# Nanobody substitutions against a DUF2513 domain-containing protein

The target is a DUF2513 domain-containing protein from Eubacteriales.

Target sequence: MENNSLKNNELISGISILAVLKYAYTMEISKCLLIEPLLSYTRVLQVLKRTNSNIKSIENLIIKESIVFANFSSRYQDKLLLSVNSIILFEKLGLIKINDGKVQFTGEKFNFSNPTLGGKAKDRIAAAKRLADILMKGDASELYLSLRVEI

Starting nanobody, numbered sequentially along the chain: QVQLVESGGGSVQAGGSLRLSCAASGTDLSDYTVGWFRQAPGKEREGVAALIVVLGLTYYADSVKGRFTVSLDNAKNTVYLQMNSLKPEDTALYYCAAVSEFVSPDFRPSDFQYWGQGTQVTVSA

Here is the predicted structure of the unmutated complex.
């Protein structure tokens, strides 16, 4: 994990996307591209992974962590290539499938409890259900508008 | 120098079991993909199973799904292929292979860099 930082970044981002899709099953590519930039903020990750978190919408999250979100569009742009590469890698591994602008969970063969995944992956997995719930509410254009992402 | 040594081959009656071992030296397999291949006389070498060690992700050929299981023993730096419910058509020379990259589910011999010398499995009717 830690001995190949570029490959490790793609794995962590890919695991984040896969874990969200485990709950959502199918998600527009545009929503999947939000996962890495959101979880790359330590504060957001900590809020979303807590079992007793009350965060139920993207707007709740933005209000709770407003300082973090002041420059979200820049972070989205900075993480875009990593997110795309992670999706391509995980489709090549057979863990997700891209159809008609959507990313689909295949249901295959990933052990989310594998002890070799390390703490970063485990944190992303722990945050995934709540992030999936948030991203499934509203359409992609509304999420991008709320996050102030400039396209 | 990555070196792979297979063992555990032999003769068994149909319905029996064997466990193949692939012991690695010269590297830690934790960053590798390990594949099992087999070649029967007069046939092309075909993929049997693969393990992407760091992800715990396994692939199996359709002909062996449910009968074969690949696993890792970290302490011994060894990958196993547990072969159950063996059939005469499983008779082949079995090879272990490794590469420091990920492979797709349709993995092929050309995807792998390091190879063992093979161990013979013979399944009699």
């Amino acid at each position: 994990m830690e001995n190949n930082s570029l490959k490790n970044n793609e794995l962590i981002s890919g695991i984040s996307i896969l874990a969200v899709l485990k709950y959502a099953y199918t998600m527009e590519i545009s929503k999947c591209l939000l996962i890495e930039p959101l979880l790359s903020y330590t504060r957001v990750l900590q809020v979303l992974k807590r079992t007793n978190s009350n965060i139920k919408s993207i707007e709740n999250l933005i209000i709770k962590e407003s300082i973090v979100f002041a420059n979200f569009s820049s972070r989205y742009q900075d993480k875009l290539l990593l997110s795309v590469n992670s999706i391509i890698l995980f489709e090549k591994l057979g863990l997700i499938k891209i159809n008609d602008g959507k990313v689909q969970f295949t249901g295959e063969k990933f052990n989310f409890s594998n002890p070799t995944l390390g703490g970063k992956a485990k944190d992303r997995i722990a945050a995934a259900k709540r992030l999936a719930d948030i991203l499934m509410k509203g359409d992609a254009s509304e999420l991008y508008l709320s996050l102030r992402v400039e396209i | 120098q990555v070196q792979l040594v297979e063992s555990g081959g032999g003769s068994v009656q149909a319905g029996g079991s064997l466990r193949l071992s692939c012991a690695a030296s010269g590297t830690d397999l934790s960053d590798y993909t390990v594949g099992w291949f087999r070649q029967a006389p007069g046939k092309e070498r075909e993929g049997v199973a693969a393990l992407i060690v760091v992800l715990g992700l396994t692939y199996y050929a359709d002909s062996v799904k449910g009968r074969f299981t690949v696993s890792l023993d970290n302490a011994k730096n060894t990958v196993y292929l547990q072969m159950n419910s063996l059939k005469p058509e499983d008779t082949a020379l079995y090879y272990c292979a490794a590469v420091s990259e990920f492979v797709s589910p349709d993995f092929r011999p050309s995807d792998f860099q390091y190879w063992g010398q093979g161990t013979q499995v013979t399944v009699s009717a």

All structures are computational predictions, and each effect is calculated at the modelled interface rather than measured.

(1) The first design carries R108→K/Q113→L in the binder's CDR3, where neither original residue keeps a steady contact with the target. The pair is predicted to destabilize the complex strongly, and the starting design remains the incumbent. No reliable binding pose emerges. The contacts do not explain this loss, and it cannot be assigned to either substitution alone.

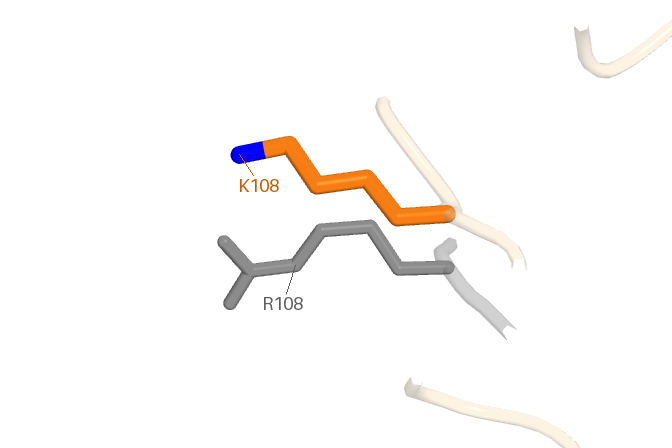
Binder R108→K, with no target residue near enough to draw; close-ups show the old side chain in gray, the new in orange and target residues in blue. Dashes in these pictures mark polar contacts in a single prediction; the text counts only contacts that most of the models share.

(2) L55→G/Y59→D changes two CDR2 residues. Binder L55 rests against target L11 and F110 and makes a backbone hydrogen bond to target N114, while binder Y59 hydrogen-bonds to the backbone of target L93. The result is a large predicted loss, with no dependable placement of the nanobody. Glycine removes a nonpolar side chain and aspartate brings a charge toward a leucine-rich surface, so either could be responsible.

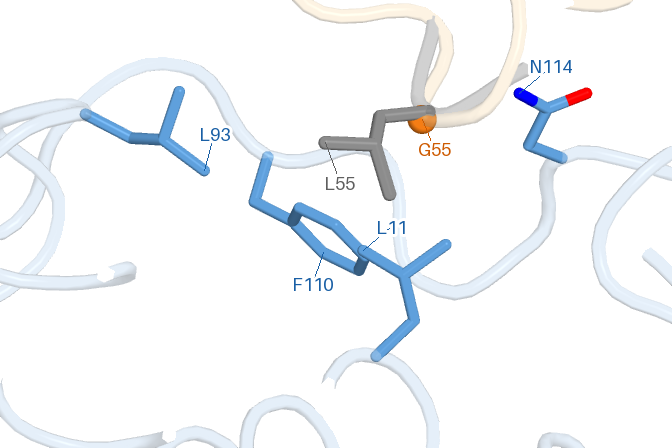
Binder L55→G, overlaid on the incumbent's pose, with target L11, L93, F110 and N114.

(3) S110→G removes the side chain of a CDR3 serine that has no persistent target contact. This is predicted to destabilize the complex and is not kept. The glycine makes no steady contact either, so any effect is probably indirect, perhaps through added loop flexibility.

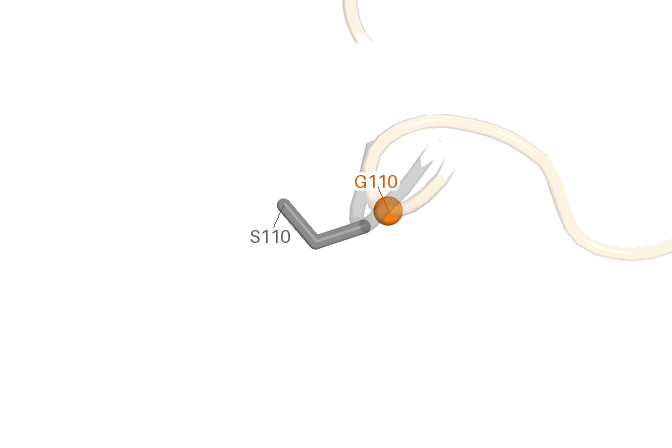
Binder S110→G, with no target residue within drawing range.

(4) Y59→W puts a larger aromatic ring in place of the binder tyrosine that hydrogen-bonds to the backbone of target L93. A large predicted loss follows, and the bound arrangement becomes uncertain. The fused rings of tryptophan may be too broad for a site that accommodates tyrosine's single ring.

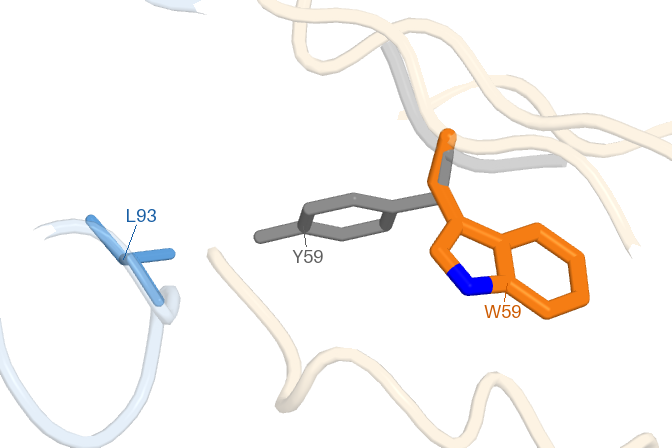
Binder Y59→W, overlaid on the incumbent's pose, beside target L93.

(5) Y59→M exchanges the same tyrosine, with its bond to target L93, for a flexible nonpolar chain. Methionine is predicted to destabilize the complex severely, leaving no trustworthy pose from which to read contacts. Taken with the tryptophan result, this suggests that hydrophobic character alone is insufficient, and that tyrosine's shape, its hydroxyl or both matter.

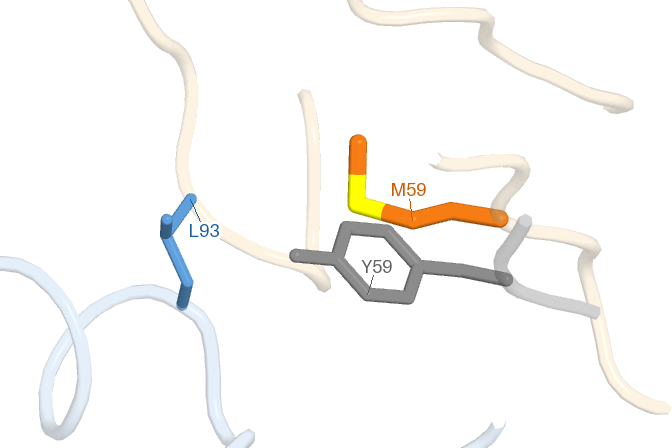
Binder Y59→M beside target L93.

(6) V53→Q/P105→T alters two loops. V53 in CDR2 only grazes target N114 and T116, whereas P105 in CDR3 lies against target L93. The design shows a large predicted loss and has no well-defined binding mode. Replacing proline may both loosen CDR3 and remove a nonpolar contact, although the glutamine could also contribute.

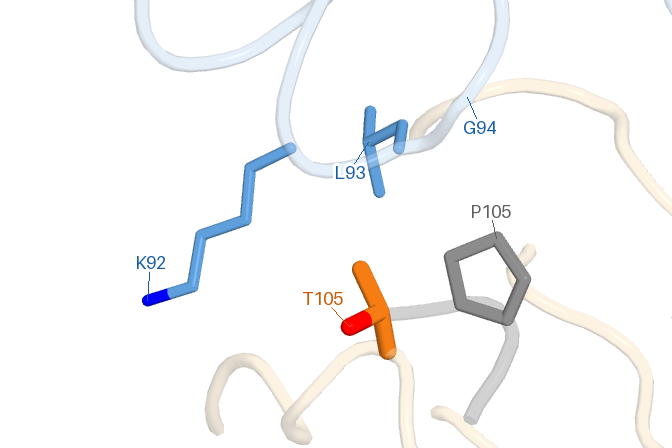
Binder P105→T, overlaid on the incumbent's pose, with target K92, L93 and G94.

(7) T58→P/F102→S replaces a CDR2 threonine that lacks a steady target contact and a CDR3 phenylalanine that nestles among target L11, L89 and L93. Together they are predicted to destabilize the complex greatly, and the nanobody cannot be placed with confidence. Serine is probably too small and polar to cover those leucines, while proline may separately distort the CDR2 backbone.

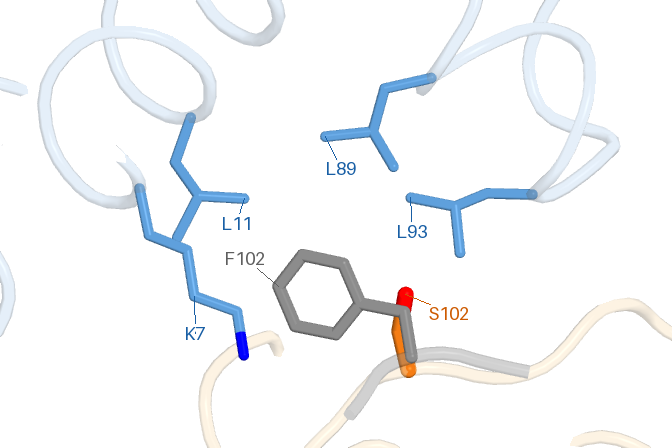
Binder F102→S, overlaid on the incumbent's pose, with target K7, L11, L89 and L93.

(8) F102→D changes only the binder phenylalanine that contacts target L11, L89 and L93. The predicted loss is large, and no convincing pose remains. Target K7 is nearby and could in principle pair with aspartate, but this apparently does not compensate for removing the ring and placing a charge among leucines.

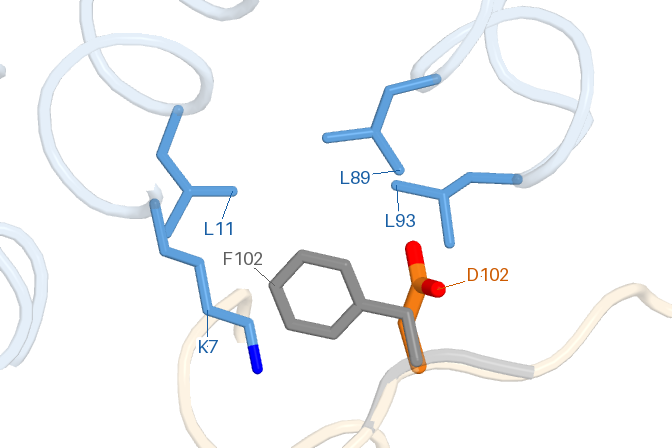
Binder F102→D, overlaid on the incumbent's pose, with target K7, L11, L89 and L93.

(9) L55→Y/S100→Y introduces a tyrosine into each of CDR2 and CDR3. Binder L55 contacts target L11, F110 and N114, and binder S100 hydrogen-bonds through its backbone to target K7. The combination gives a large predicted loss, with the binding geometry unresolved. Both substitutions add bulk, so crowding is plausible at either site.

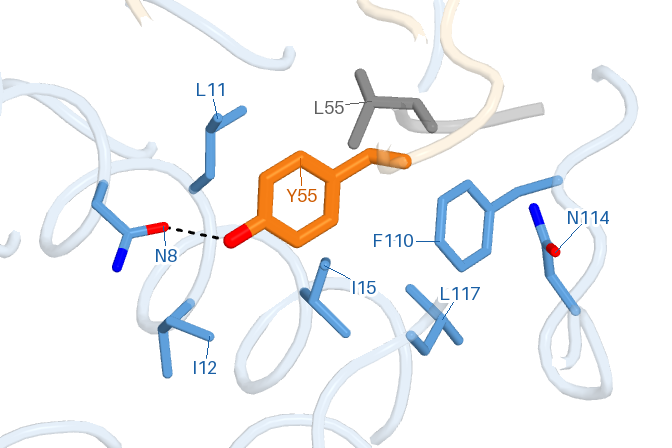
Binder L55→Y with target N8, L11, I12, I15, F110, N114 and L117.

(10) T58→I swaps a CDR2 threonine without a lasting target contact for a nonpolar residue that is likewise β-branched. Predicted stability is essentially unchanged, and the incumbent stands. Isoleucine also forms no steady contact, which may explain why losing the hydroxyl matters little.

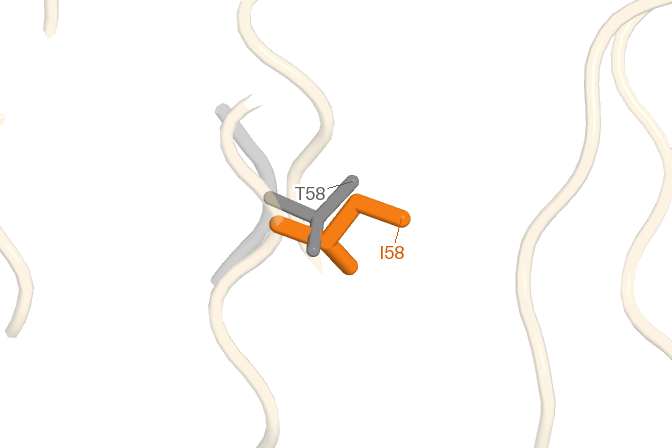
Binder T58→I, with no target residue close enough to show.

(11) L57→Y places a hydroxyl-bearing ring where a CDR2 leucine meets L95, a residue in a target loop. The substitution is predicted to destabilize the complex sharply, and no reliable pose is found. Either the size of the ring or its polar tip may be incompatible with this leucine-to-leucine contact.

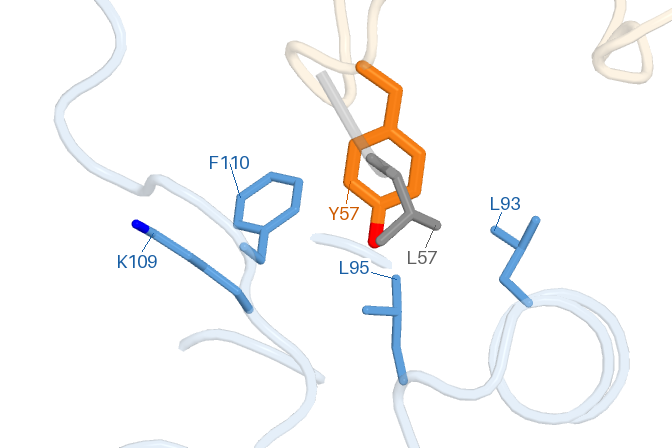
Binder L57→Y with target L93, L95, K109 and F110.

(12) L57→F replaces the same binder leucine, which touches target L95, with a purely nonpolar ring. This too brings a large predicted loss and an uncertain pose. The hydroxyl is therefore unlikely to be the whole explanation for the tyrosine result. Both rings probably fit poorly where a smaller, branched side chain sits.

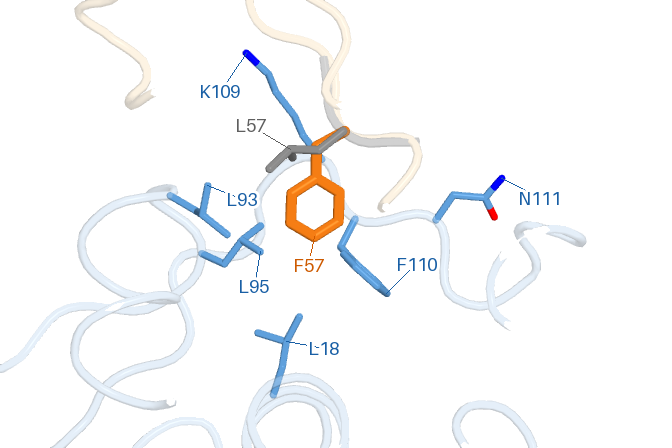
Binder L57→F, overlaid on the incumbent's pose, with target L18, L93, L95, K109, F110 and N111.

(13) D28→T removes a negative charge from CDR1, at a position with no steady target contact. It is predicted to stabilize the complex, and this design becomes the incumbent. Threonine gains no lasting contact, so direct interactions do not account for the gain. A change in loop conformation or overall charge is possible.

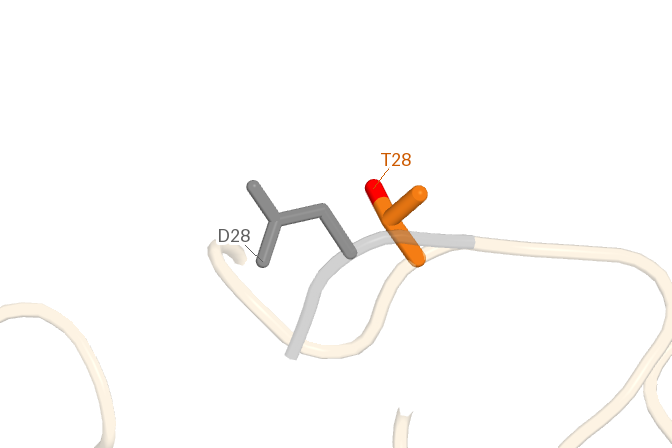
Binder D28→T, with no target residue near enough to draw.

(14) Y59→F, made on the incumbent carrying T28, keeps the ring but drops the hydroxyl of the binder tyrosine that bonds to the backbone of target L93. The prediction is about neutral, and tyrosine is retained. Phenylalanine leans against target L93 in place of the hydrogen bond. Set beside the losses with tryptophan and methionine, this suggests that a single aromatic ring matters more than the hydroxyl.

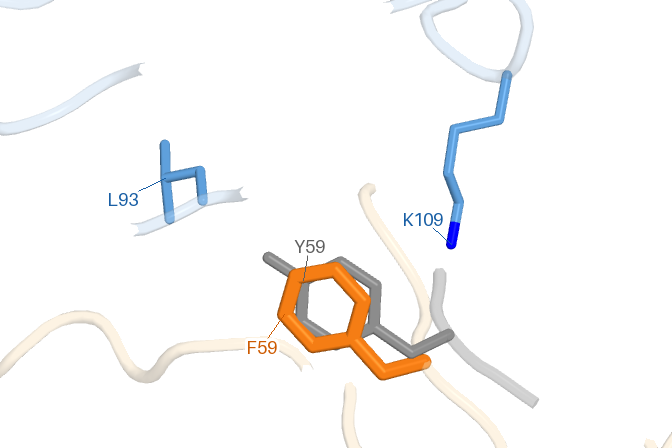
Binder Y59→F with target L93 and K109.

(15) L55→P replaces a CDR2 leucine that, in the incumbent, contacts target L11 and makes a backbone hydrogen bond to target N114. Proline is predicted to destabilize the complex strongly and yields no credible bound arrangement. Its short ring probably cannot reproduce leucine's reach, and its restricted backbone may reshape the loop.

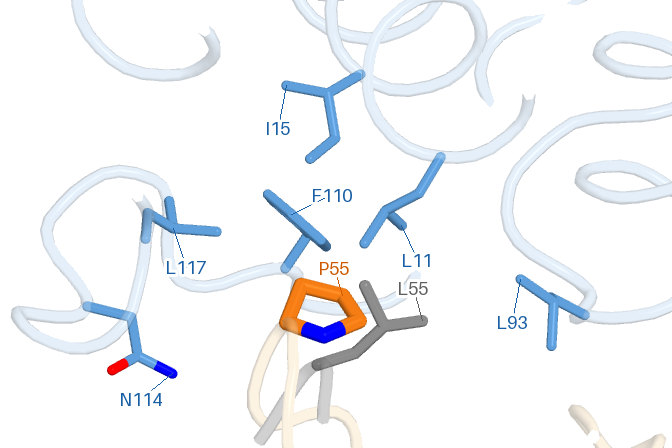
Binder L55→P with target L11, I15, L93, F110, N114 and L117.

(16) L57→G/Y59→D changes the binder leucine that meets target L95 and the binder tyrosine that bonds to target L93. A large predicted loss results, with no settled pose. The pair strips two sizeable side chains from CDR2 and adds a charge, probably leaving the target's nonpolar surface poorly covered. Both designs containing Y59→D fare badly, but neither isolates it.

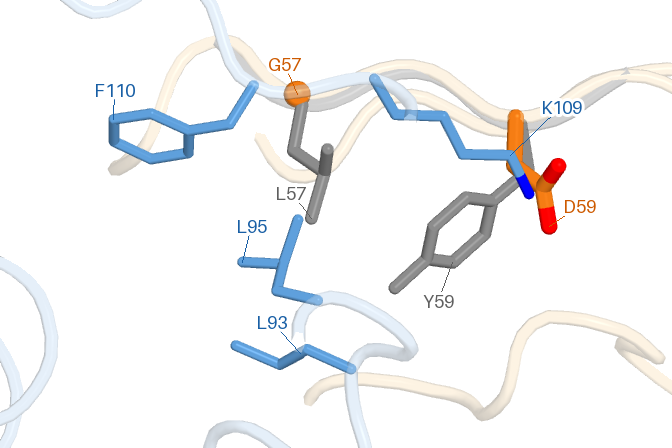
Binder L57→G/Y59→D, overlaid on the incumbent's pose, with target L93, L95, K109 and F110.

(17) D31→T replaces a CDR1 aspartate that only brushes target M1. The outcome is a predicted gain, and the new incumbent carries both T28 and T31. The threonine has no steady target contact, so the cause is again unclear. Each gain so far removes an acidic residue from CDR1, which is consistent with an indirect effect of charge or loop shape.

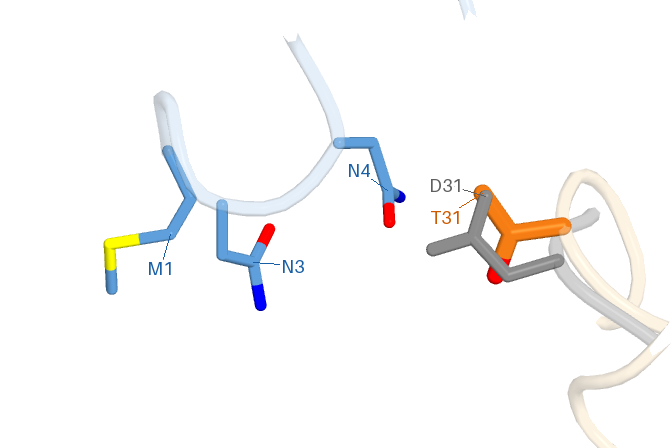
Binder D31→T with target M1, N3 and N4.

(18) V34→L/V53→P changes one valine in CDR1 and another in CDR2, neither in steady contact with the target in the incumbent. The pair is predicted to stabilize the complex and is carried forward. Binder L34 makes no lasting contact, and P53 only grazes target T116. Elsewhere, binder S100 recovers the backbone hydrogen bond to target K7 seen at the start, binder F102 gains contact with that lysine, and binder L55 loses its backbone bond to target N114. The loops may settle differently against the target, but neither substitution can be credited alone.

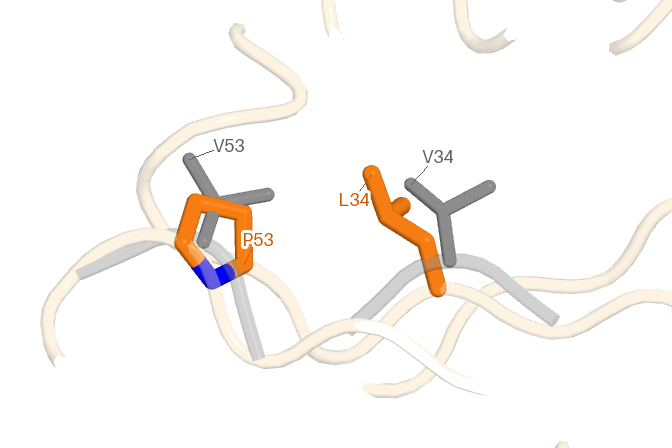
Binder V34→L/V53→P, with no target residue within drawing range.

The best design overall carries D28→T/D31→T/V34→L/V53→P and shows a large predicted gain over the start, with a confidently modelled interface.

Final nanobody sequence: QVQLVESGGGSVQAGGSLRLSCAASGTTLSTYTLGWFRQAPGKEREGVAALIPVLGLTYYADSVKGRFTVSLDNAKNTVYLQMNSLKPEDTALYYCAAVSEFVSPDFRPSDFQYWGQGTQVTVSA

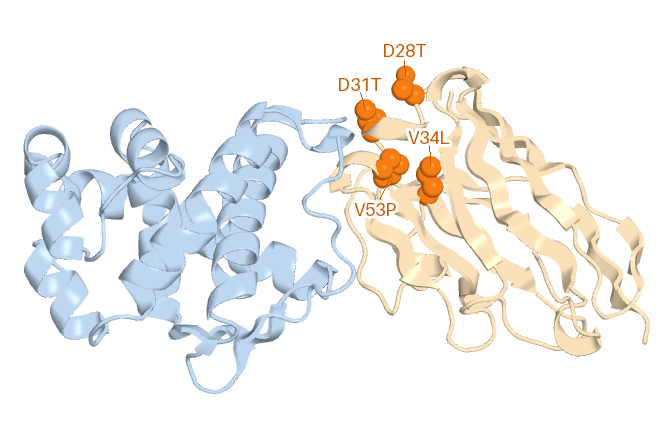
The whole final complex, with the target in pale blue, the binder in pale orange and side chains that differ from the start as orange spheres.

The predictions favor a binder that covers the target's leucine-rich surface with closely fitting nonpolar side chains from CDR2 and CDR3. In the final CDR2, V54 meets target L11, L55 reaches target L11, I15 and F110, and L57 lies against target L93 and L95. Leucine is favored at binder positions 55 and 57. Binder position 59 suits a single aromatic ring, either tyrosine bonding to the backbone of target L93 or phenylalanine resting against that residue.

In CDR3, the predictions favor a large nonpolar side chain at position 102, where phenylalanine contacts target K7, L11, L89 and L93 and makes a backbone hydrogen bond to target K92. Binder P105 covers target L93 and G94, and binder S104 touches target K92. Target K7 provides a polar anchor, with a hydrogen bond to the backbone of binder S100 and a salt bridge to binder E101, although no design tests either interaction alone.

The predictions disfavor aromatic rings at binder position 57, proline at 55, tryptophan or methionine at 59 and aspartate at 102. Paired substitutions also caution against glycine at 55 or 57 and against replacing P105, and even CDR3 residues without steady contacts, such as S110, are not freely exchangeable. The predicted gains come from preserving the central contact residues while adjusting their surroundings, with threonine in place of aspartate at binder positions 28 and 31, and L34 together with P53.